Substitutions in a nanobody against a 3-keto-5-aminohexanoate cleavage protein

The target is a 3-keto-5-aminohexanoate cleavage protein from Actinomycetes: MLLTVCVNGARNPEDHPALVADPAIVAADAARAIAAGAGEVHVHAKRPGGRDSLRAEDVARWLGAFRAALPGVRIGLTTGAWAAGSPEERLAQVRSWEALPDLVSVNWHEEGADELAELLLERGVEVEAGLWSPAAARAWARSPLAPGCHRALVELPDLPAGEIRPAAEAVLVELAAAPRRPPVLLHGEERSTWTATLLALEMGLGTRIGLEDTLTLPDGTRAASNAELVERCLDFLGIDPSAMPS

The starting binder is a nanobody of 123 residues: EVQLVESGGGLVQPGGSLRLSCAASGFTFSKYNMYWVRQAPGKGLEWVSEIFAFIPFNKYADSVEGRFTISRDNAKNTLYLQMNSLRPEDTAVYYCAKGEPGVWYPNIESLSRGQGTLVTVSS

Predicted structure:
């Protein structure tokens, strides 16, 4: 089972002590989460003031810190539309990158997703398709770029317990109907988080855990770190950490 | 040891029906996507149908859509293929095949499969 740790996300820095704008501190936290059993890292690069950034200098600073702390680990970045003023500005910022991640998530419901993904693929960056709805999954499956994408990420918003499985199934049915199927990760935010990890295990998919998605453990208590979330995820799923790919 | 035993094949006239069964053992049947594949005389393996373990979705090759129905009984570890409106071009050895964990679109030639059951559709 592939497990990605999503170390920060777009959360406010006040939400948790680990959500700081210092890339060396976040990279050290990510290294502990990898040592706990995660196989890859997903991170949001930040401006010095703590806001999400796609600026080349901020991306380079964050990748440099992560490469130094995590040699040989695949580093994934976001390209979420909220980090830029327009699809055109987002594309221009990503075009300006000289330091490149291994993987970039692209939300397929966002305007300009195909153009952004094409740019990244041309530069040798792997693309993870972010699929938040059945419509996004259909749009991605019909895109001529889908065969070149590294994997699909099925993303569940914060949902009441009875809605989580139906929401996952609705997206997965669209992927199953498509002529090609990449590897799939399934994860959820907030109330969807822990149930999504169980569904991923049941369905033979990869999953994701981290402070981006939840601040709480399965028992409802506050998570101390990304490493604790990874440890408790493996325990929650009944997986021996020594059986995880390294 | 994974074992898949197909049955229910035979000779049938065009327009007729057959129901194939596959008895599975040696793995937790309910956790795996299952497949029917077929091999016509002198041809390669052709994917026919897929049933998912954990989502409510069955998939069919265009050539059989609307005529064939895949189903499973997890309590009996048995996979089924109901074949209606059979045509001469459906003549083949039919194999039951087991999916792989975490792989949605496996190479069908590498899947574990049984010995097959012969279906002959002839006027």
């Amino acid at each position: 089972m592939l497990l990605t740790v999503c170390v920060n996300g777009a959360r406010n820095p006040e939400d948790h002590p680990a959500l700081v704008a210092d890339p060396a501190i976040v990279a050290a936290d990510a290294a502990r989460a990898i040592a706990a059993g995660a196989g890859e890292v997903h991170v949001h690069a930040k401006r010095p003031g703590g806001r999400d950034s796609l600026r080349a200098e901020d991306v380079a600073r964050w990748l440099g810190a992560f490469r130094a702390a995590l040699p040989g680990v695949r580093i994934g970045l976001t390209t979420g539309a909220w980090a830029a003023g327009s699809p055109e500005e987002r594309l221009a910022q990503v075009r300006s990158w000289e330091a490149l991640p291994d993987l970039v998530s692209v939300n397929w419901h966002e305007e300009g997703a195909d153009e952004l993904a094409e740019l990244l693929l041309e530069r040798g960056v792997e693309v993870e398709a972010g699929l938040w709805s059945p419509a996004a999954a259909r749009a991605w499956a019909r895109s001529p770029l889908a065969p070149g994408c590294h994997r699909a990420l099925v993303e569940l918003p914060d949902l009441p317990a009875g809605e989580i499985r139906p929401a996952a199934e609705a997206v997965l049915v669209e992927l199953a109907a498509a002529p090609r199927r990449p590897p799939v990760l399934l994860h959820g935010e907030e109330r969807s988080t822990w149930t999504a990890t169980l569904l991923a295990l049941e369905m033979g998919l990869g999953t994701r855990i981290g402070l981006e998605d939840t601040l709480t453990l399965p028992d409802g208590t506050r998570a101390a770190s990304n490493a604790e979330l990874v440890e408790r995820c493996l325990d929650f799923l009944g997986i021996d950490p020594s059986a995880m790919p390294s | 040891e994974v074992q898949l035993v197909e049955s229910g094949g035979g000779l049938v006239q065009p327009g007729g029906s057959l129901r194939l069964s596959c008895a599975a053992s040696g793995f937790t049947f309910s956790k795996y996507n299952m497949y029917w594949v077929r091999q016509a005389p002198g041809k390669g393996l052709e994917w026919v149908s897929e049933i998912f373990a954990f989502i409510p979705f069955n998939k069919y090759a265009d050539s059989v859509e609307g005529r064939f129905t895949i189903s499973r009984d997890n309590a009996k570890n048995t996979l089924y293929l109901q074949m209606n409106s059979l045509r001469p071009e459906d003549t083949a050895v039919y194999y039951c095949a087991k999916g792989e964990p975490g792989v949605w679109y496996p190479n069908i030639e590498s899947l574990s499969r049984g010995q097959g059951t012969l279906v002959t559709v002839s006027s």

The site spans a target helix running through R165 to A177, the following loop with R181, and a second stretch from L201 to L205. The binder meets it with CDR2 and CDR3. Residues are numbered sequentially along each chain, not by an antibody scheme. All structures here are modelled, and all binding outcomes are computed rather than measured.

Binder I55, in CDR2, rests against target L172. What does I55->V do to binding? It greatly impairs predicted binding. The variant finds no reliable pose, which suggests that valine is too short to fill this hydrophobic spot.

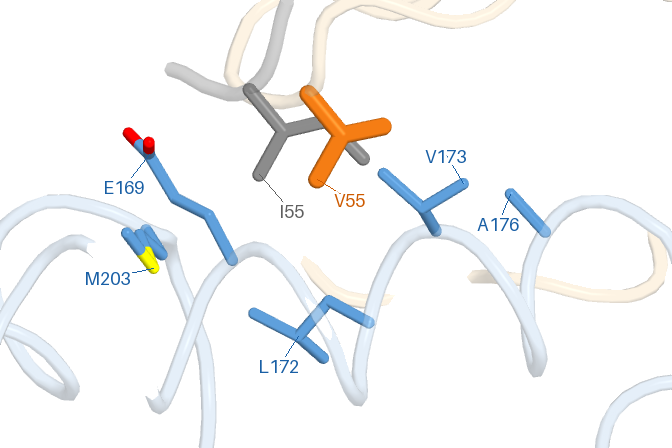
I55->V near target E169, L172, V173, A176 and M203, with the old side chain gray, the new one orange and target residues blue. These views use one predicted model apiece and draw its polar contacts as dashes; the text counts only contacts that most of the models share.

Binder V103, in CDR3, has no consistent target contact. Is V103->Q expected to increase affinity? Yes, an increase is expected, and this variant becomes the running best. Glutamine makes no lasting contact either, so the contacts do not explain the gain.

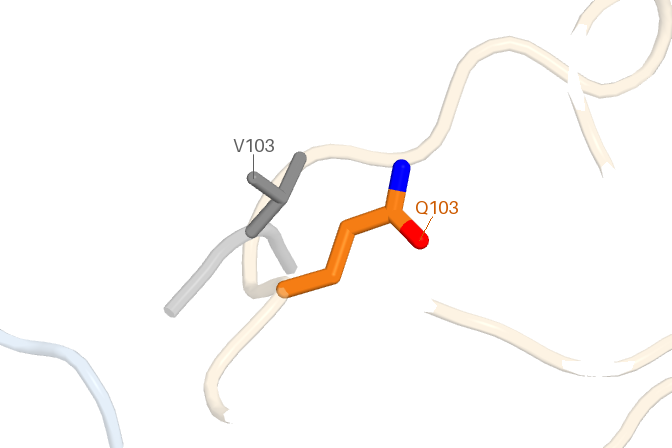
V103->Q, with the old binder laid onto the new pose and no target residue close enough to draw.

Binder N33, in CDR1, has no regular partner on the target. Is the N33->D variant predicted to bind more strongly? No, it appears to bind more weakly. D33 also stays out of contact, but binder F54 loses its backbone hydrogen bond to target R165. The new charge may disturb CDR2 indirectly.

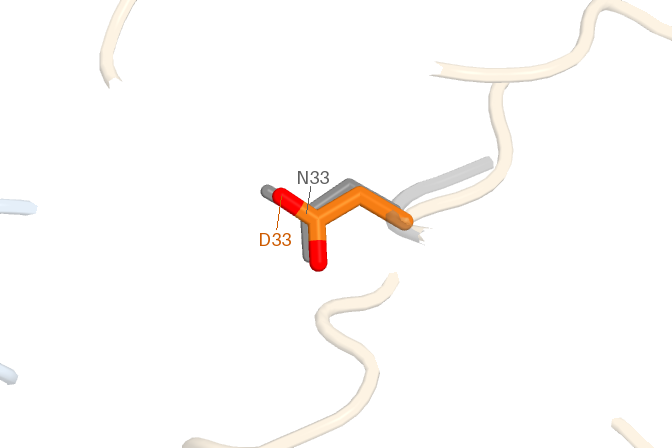
N33->D, with no target residue close enough to draw.

Binder F52, in CDR2, lies against target A176 and R181. How does F52->D affect binding? It impairs modelled binding. Aspartate forms a salt bridge with R181 and binder P56 reaches target V173, but binder K59 and W104 lose their contacts with A176. The charge pair apparently cannot make up for the ring's packing.

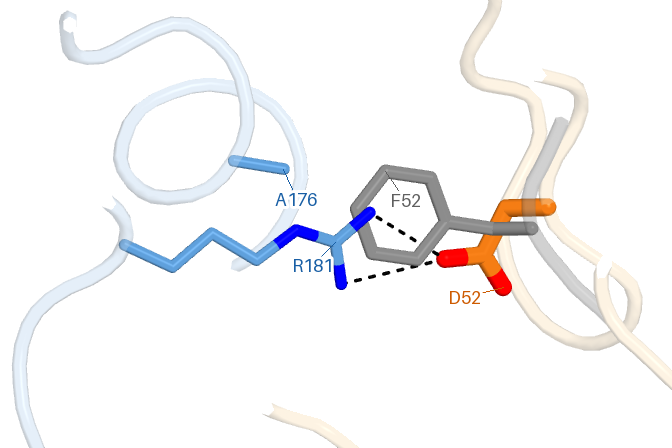
F52->D beside target A176 and R181.

Binder K59, in CDR2, hydrogen-bonds to the backbone of target A176 and A178, touches A177, and sits near the similarly charged R181. Should we expect K59->V to raise affinity? No, a large decrease is expected. No dependable pose emerges, so the hydrogen bonds probably matter more than any charge repulsion.

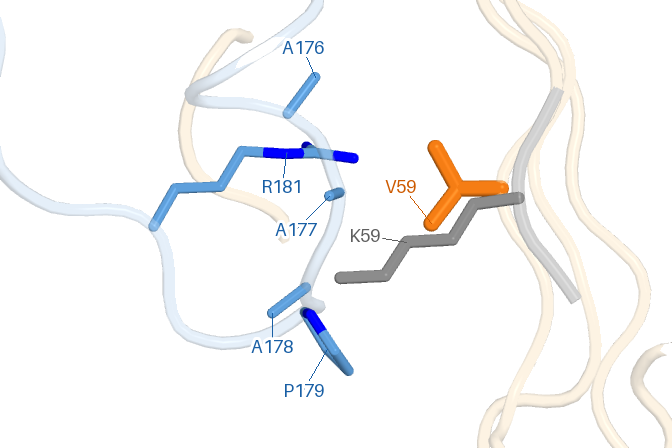
K59->V beside target A176, A177, A178, P179 and R181.

Binder P56, in CDR2, leans on target E169. Is the P56->S variant predicted to bind more tightly? No, it appears weaker. Serine keeps no stable contact, and the backbone hydrogen bond from binder F54 to target R165 disappears. Proline's rigidity may hold the loop in shape.

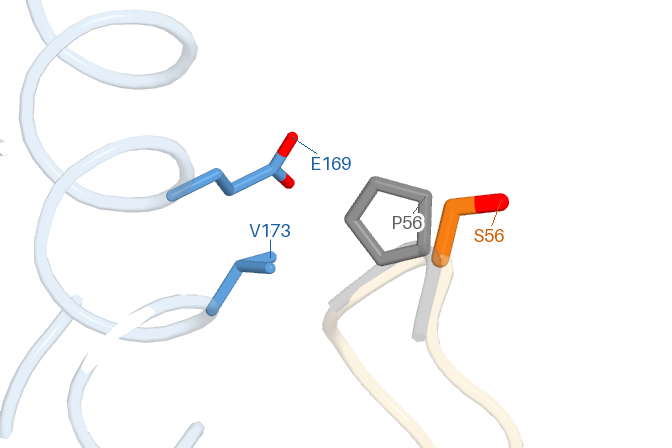
P56->S near target E169 and V173.

Binder Y105, in CDR3, rests on target R181. What does Y105->F do? It enhances predicted binding and joins Q103 in the running best. Phenylalanine contacts target R181, P182 and P183, while binder P56 gains target V173. Without its hydroxyl, the ring may settle more easily against the nonpolar prolines.

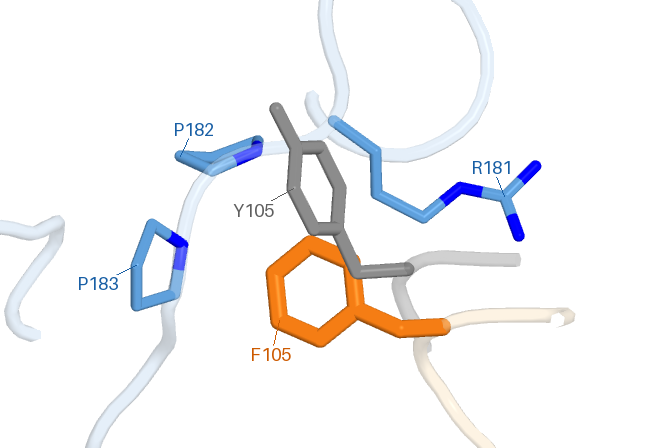
Y105->F beside target R181, P182 and P183.

Binder F54, in CDR2, sits against target E202 and M203. Is F54->Y expected to increase affinity? No, a decrease is expected. Tyrosine keeps both contacts and shows a backbone hydrogen bond to target R165, and binder I55 now touches M203. These contacts leave the decline unexplained.

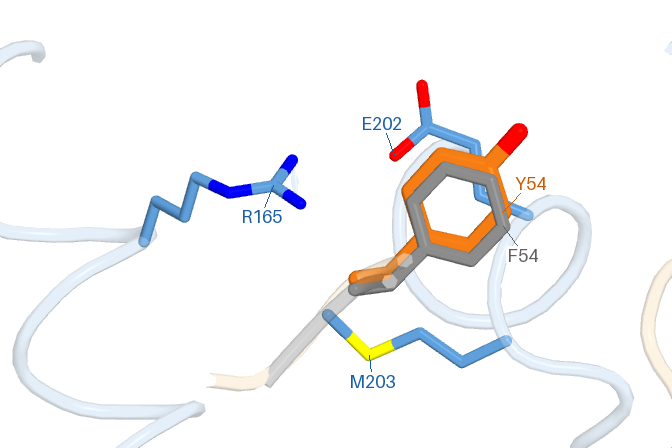
F54->Y beside target R165, E202 and M203.

Return to binder F52 and its contacts with target A176 and R181. Is the F52->L variant predicted to bind more strongly? No, it appears to bind far more weakly. Leucine only grazes both residues, and binder I55 loses target E169. Together with the aspartate variant, this suggests that the broad ring is needed and hydrophobicity alone is insufficient.

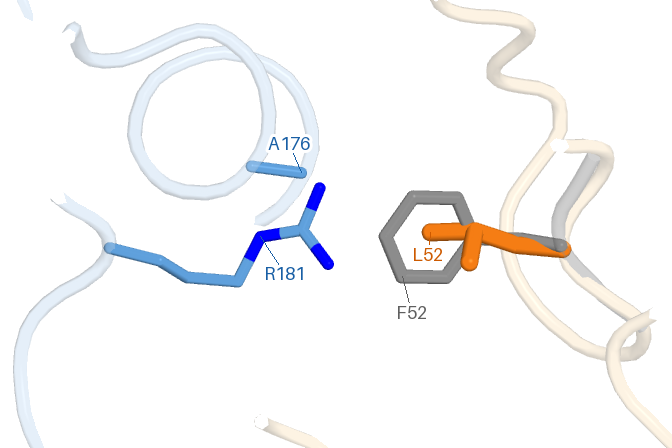
F52->L beside target A176 and R181.

Binder P101, in CDR3, makes no persistent target contact. What happens with P101->V? Predicted binding is greatly impaired. Valine touches target G204, but binder P56 loses target V173, binder F105 loses target P183, and binder W104 loses its hydrogen bond to the backbone of target P182. Proline probably helps to position the loop.

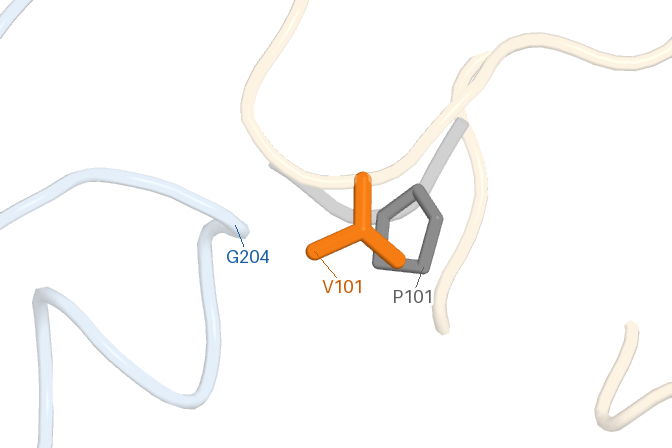
P101->V near target G204, with the old binder laid onto the new pose.

Binder K59 donates hydrogen bonds to the backbone of target A176 and A178, close to R181. Is K59->M expected to raise affinity? No, a steep drop is expected, and the binder cannot be placed with confidence. Methionine has roughly lysine's length but, like valine, lacks its amino group, which points to that group as the important feature.

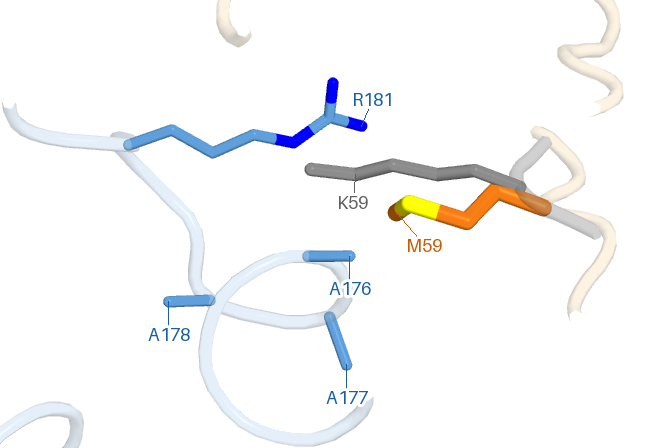
K59->M beside target A176, A177, A178 and R181.

Binder F57, in CDR2, covers target V173, A176 and A177. Is the F57->Y variant predicted to bind more tightly? No, it appears much weaker. Tyrosine covers the same residues, but binder W104 loses its hydrogen bond to target P182. A hydroxyl may be poorly accommodated on this nonpolar patch, shifting the fit.

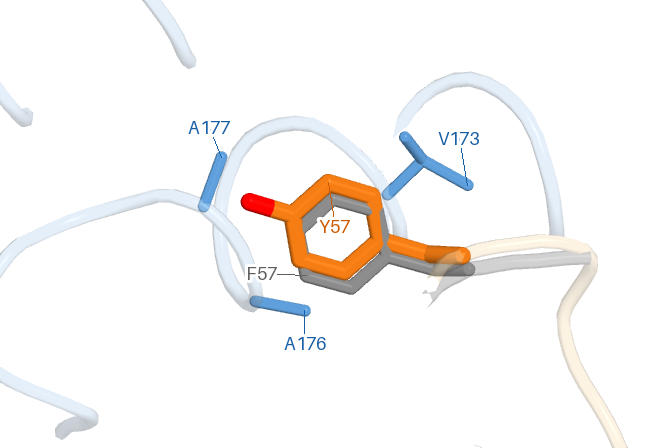
F57->Y beside target V173, A176 and A177.

Binder E50, in CDR2, forms a salt bridge with target R181. What does E50->D do to binding? It severely impairs modelled binding, leaving no trustworthy pose. Aspartate retains the charge but is one methylene shorter, so it probably falls short of the arginine.

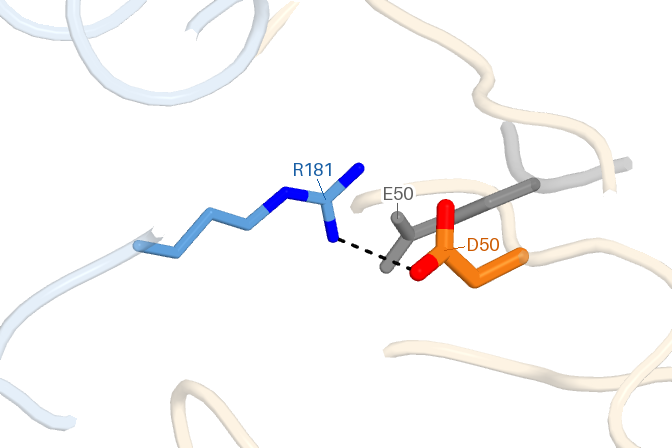
E50->D beside target R181.

In the running best, binder I55 contacts target E169, L172 and V173. Should we expect higher affinity from I55->T? No, a large decrease is expected, and no convincing complex emerges. Threonine is short like valine and polar as well, so both variants suggest a need for isoleucine's full nonpolar bulk.

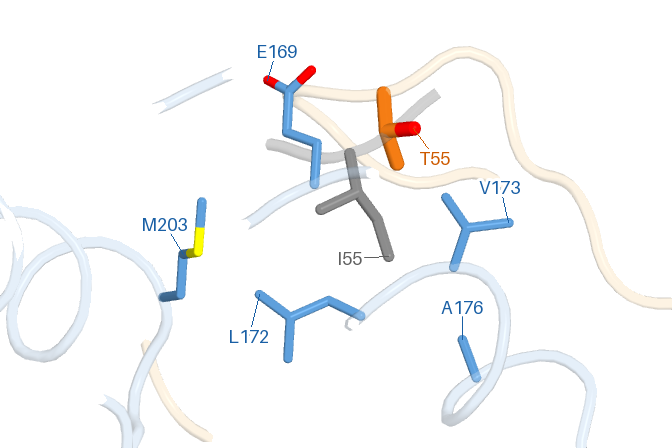
I55->T laid onto the earlier design's pose, near target E169, L172, V173, A176 and M203.

Binder G102, in CDR3, shares a backbone-to-backbone hydrogen bond with target G204. Is the G102->A variant predicted to bind more strongly? Yes, it appears to, and it becomes the running best. Alanine only brushes target L201 through G204, and the hydrogen bond is no longer seen. The contacts do not account for the gain, though alanine may make the loop less flexible.

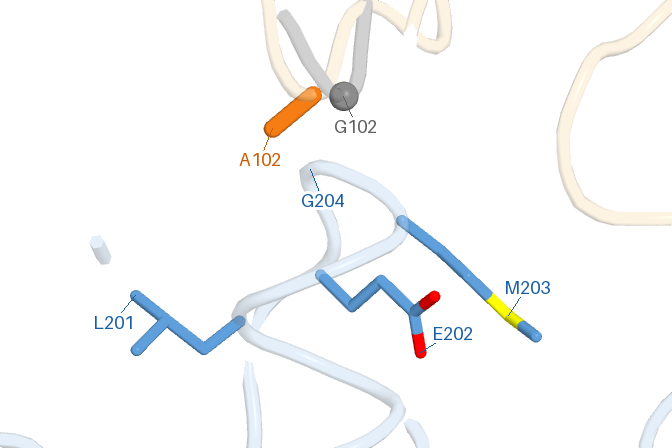
G102->A near target L201, E202, M203 and G204.

Binder W104, in CDR3, nestles among target L172, L175, A176, R181, V184 and L205. It hydrogen-bonds to the backbone of target P182, and its own backbone bonds to R181. What does W104->Y do? It greatly impairs predicted binding, and the pose becomes uncertain. Tyrosine probably cannot reproduce the indole's breadth or hydrogen-bond geometry.

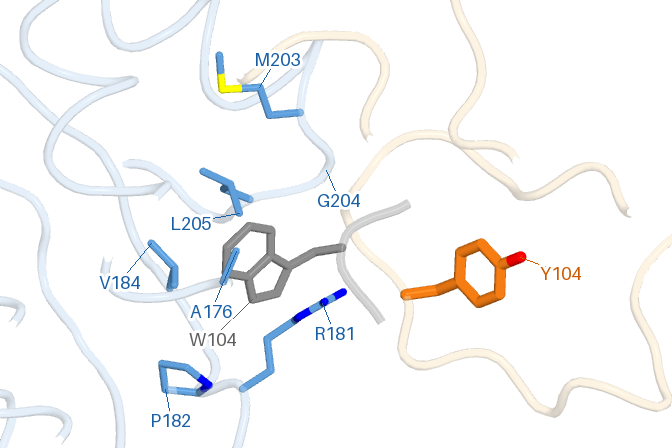
W104->Y laid onto the earlier design's pose, with target residues including A176, R181, P182, V184 and L205.

Binder F105 lies along target R181, P182 and P183. Is F105->W expected to increase affinity? No, a decrease is expected. Tryptophan keeps these contacts and adds a hydrogen bond to the backbone of R181, so the contacts offer no explanation. Since tyrosine also trails phenylalanine, a compact, wholly nonpolar ring may fit best.

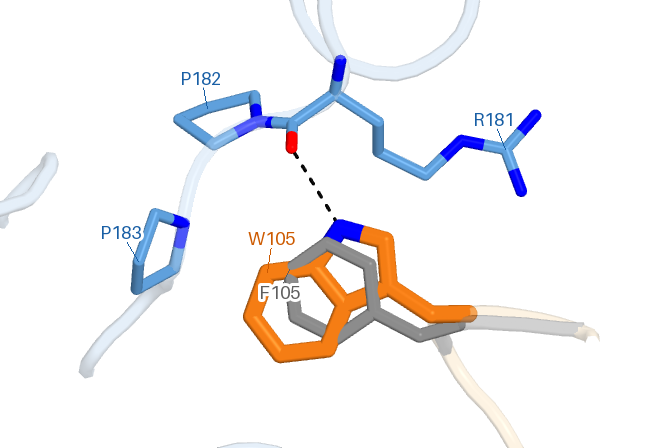
F105->W beside target R181, P182 and P183.

The overall best design carries V103->Q + Y105->F + G102->A, has a confidently modelled interface, and is predicted to bind far better than the start: EVQLVESGGGLVQPGGSLRLSCAASGFTFSKYNMYWVRQAPGKGLEWVSEIFAFIPFNKYADSVEGRFTISRDNAKNTLYLQMNSLRPEDTAVYYCAKGEPAQWFPNIESLSRGQGTLVTVSS

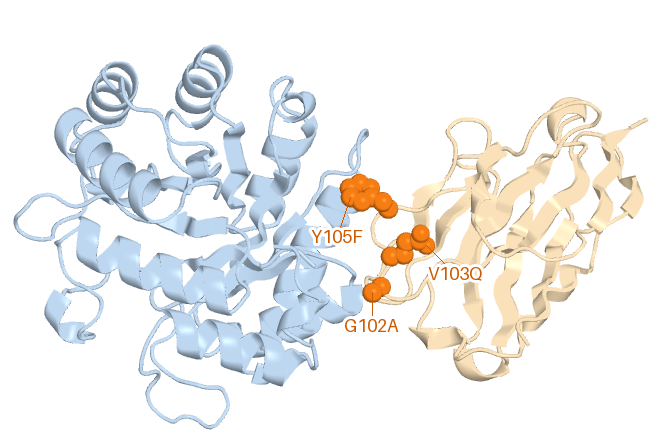
The final complex, with the target pale blue, the binder pale orange and the side chains that differ from the start as orange spheres.

What, then, does this target want from a binder? The predictions favor tryptophan at binder position 104, among the target's leucines and V184, and nonpolar cover for the target helix from binder I55, P56 and F57. Around target R181, they favor glutamate at binder position 50 and phenylalanine at 52 and 105. They also favor binder K59 for hydrogen bonds to the target backbone, and binder F54 against target E202 and M203. In CDR3 they prefer P101, A102 and Q103, although these make little direct contact.

The predictions argue against shortening binder E50 or I55, shrinking the rings at 52 or 104, removing the amino group of K59, replacing P56 or P101, and putting aspartate at 33. They prefer phenylalanine over tyrosine at 54, 57 and 105, and over tryptophan at 105. A new salt bridge or hydrogen bond does not by itself improve predicted binding at this site.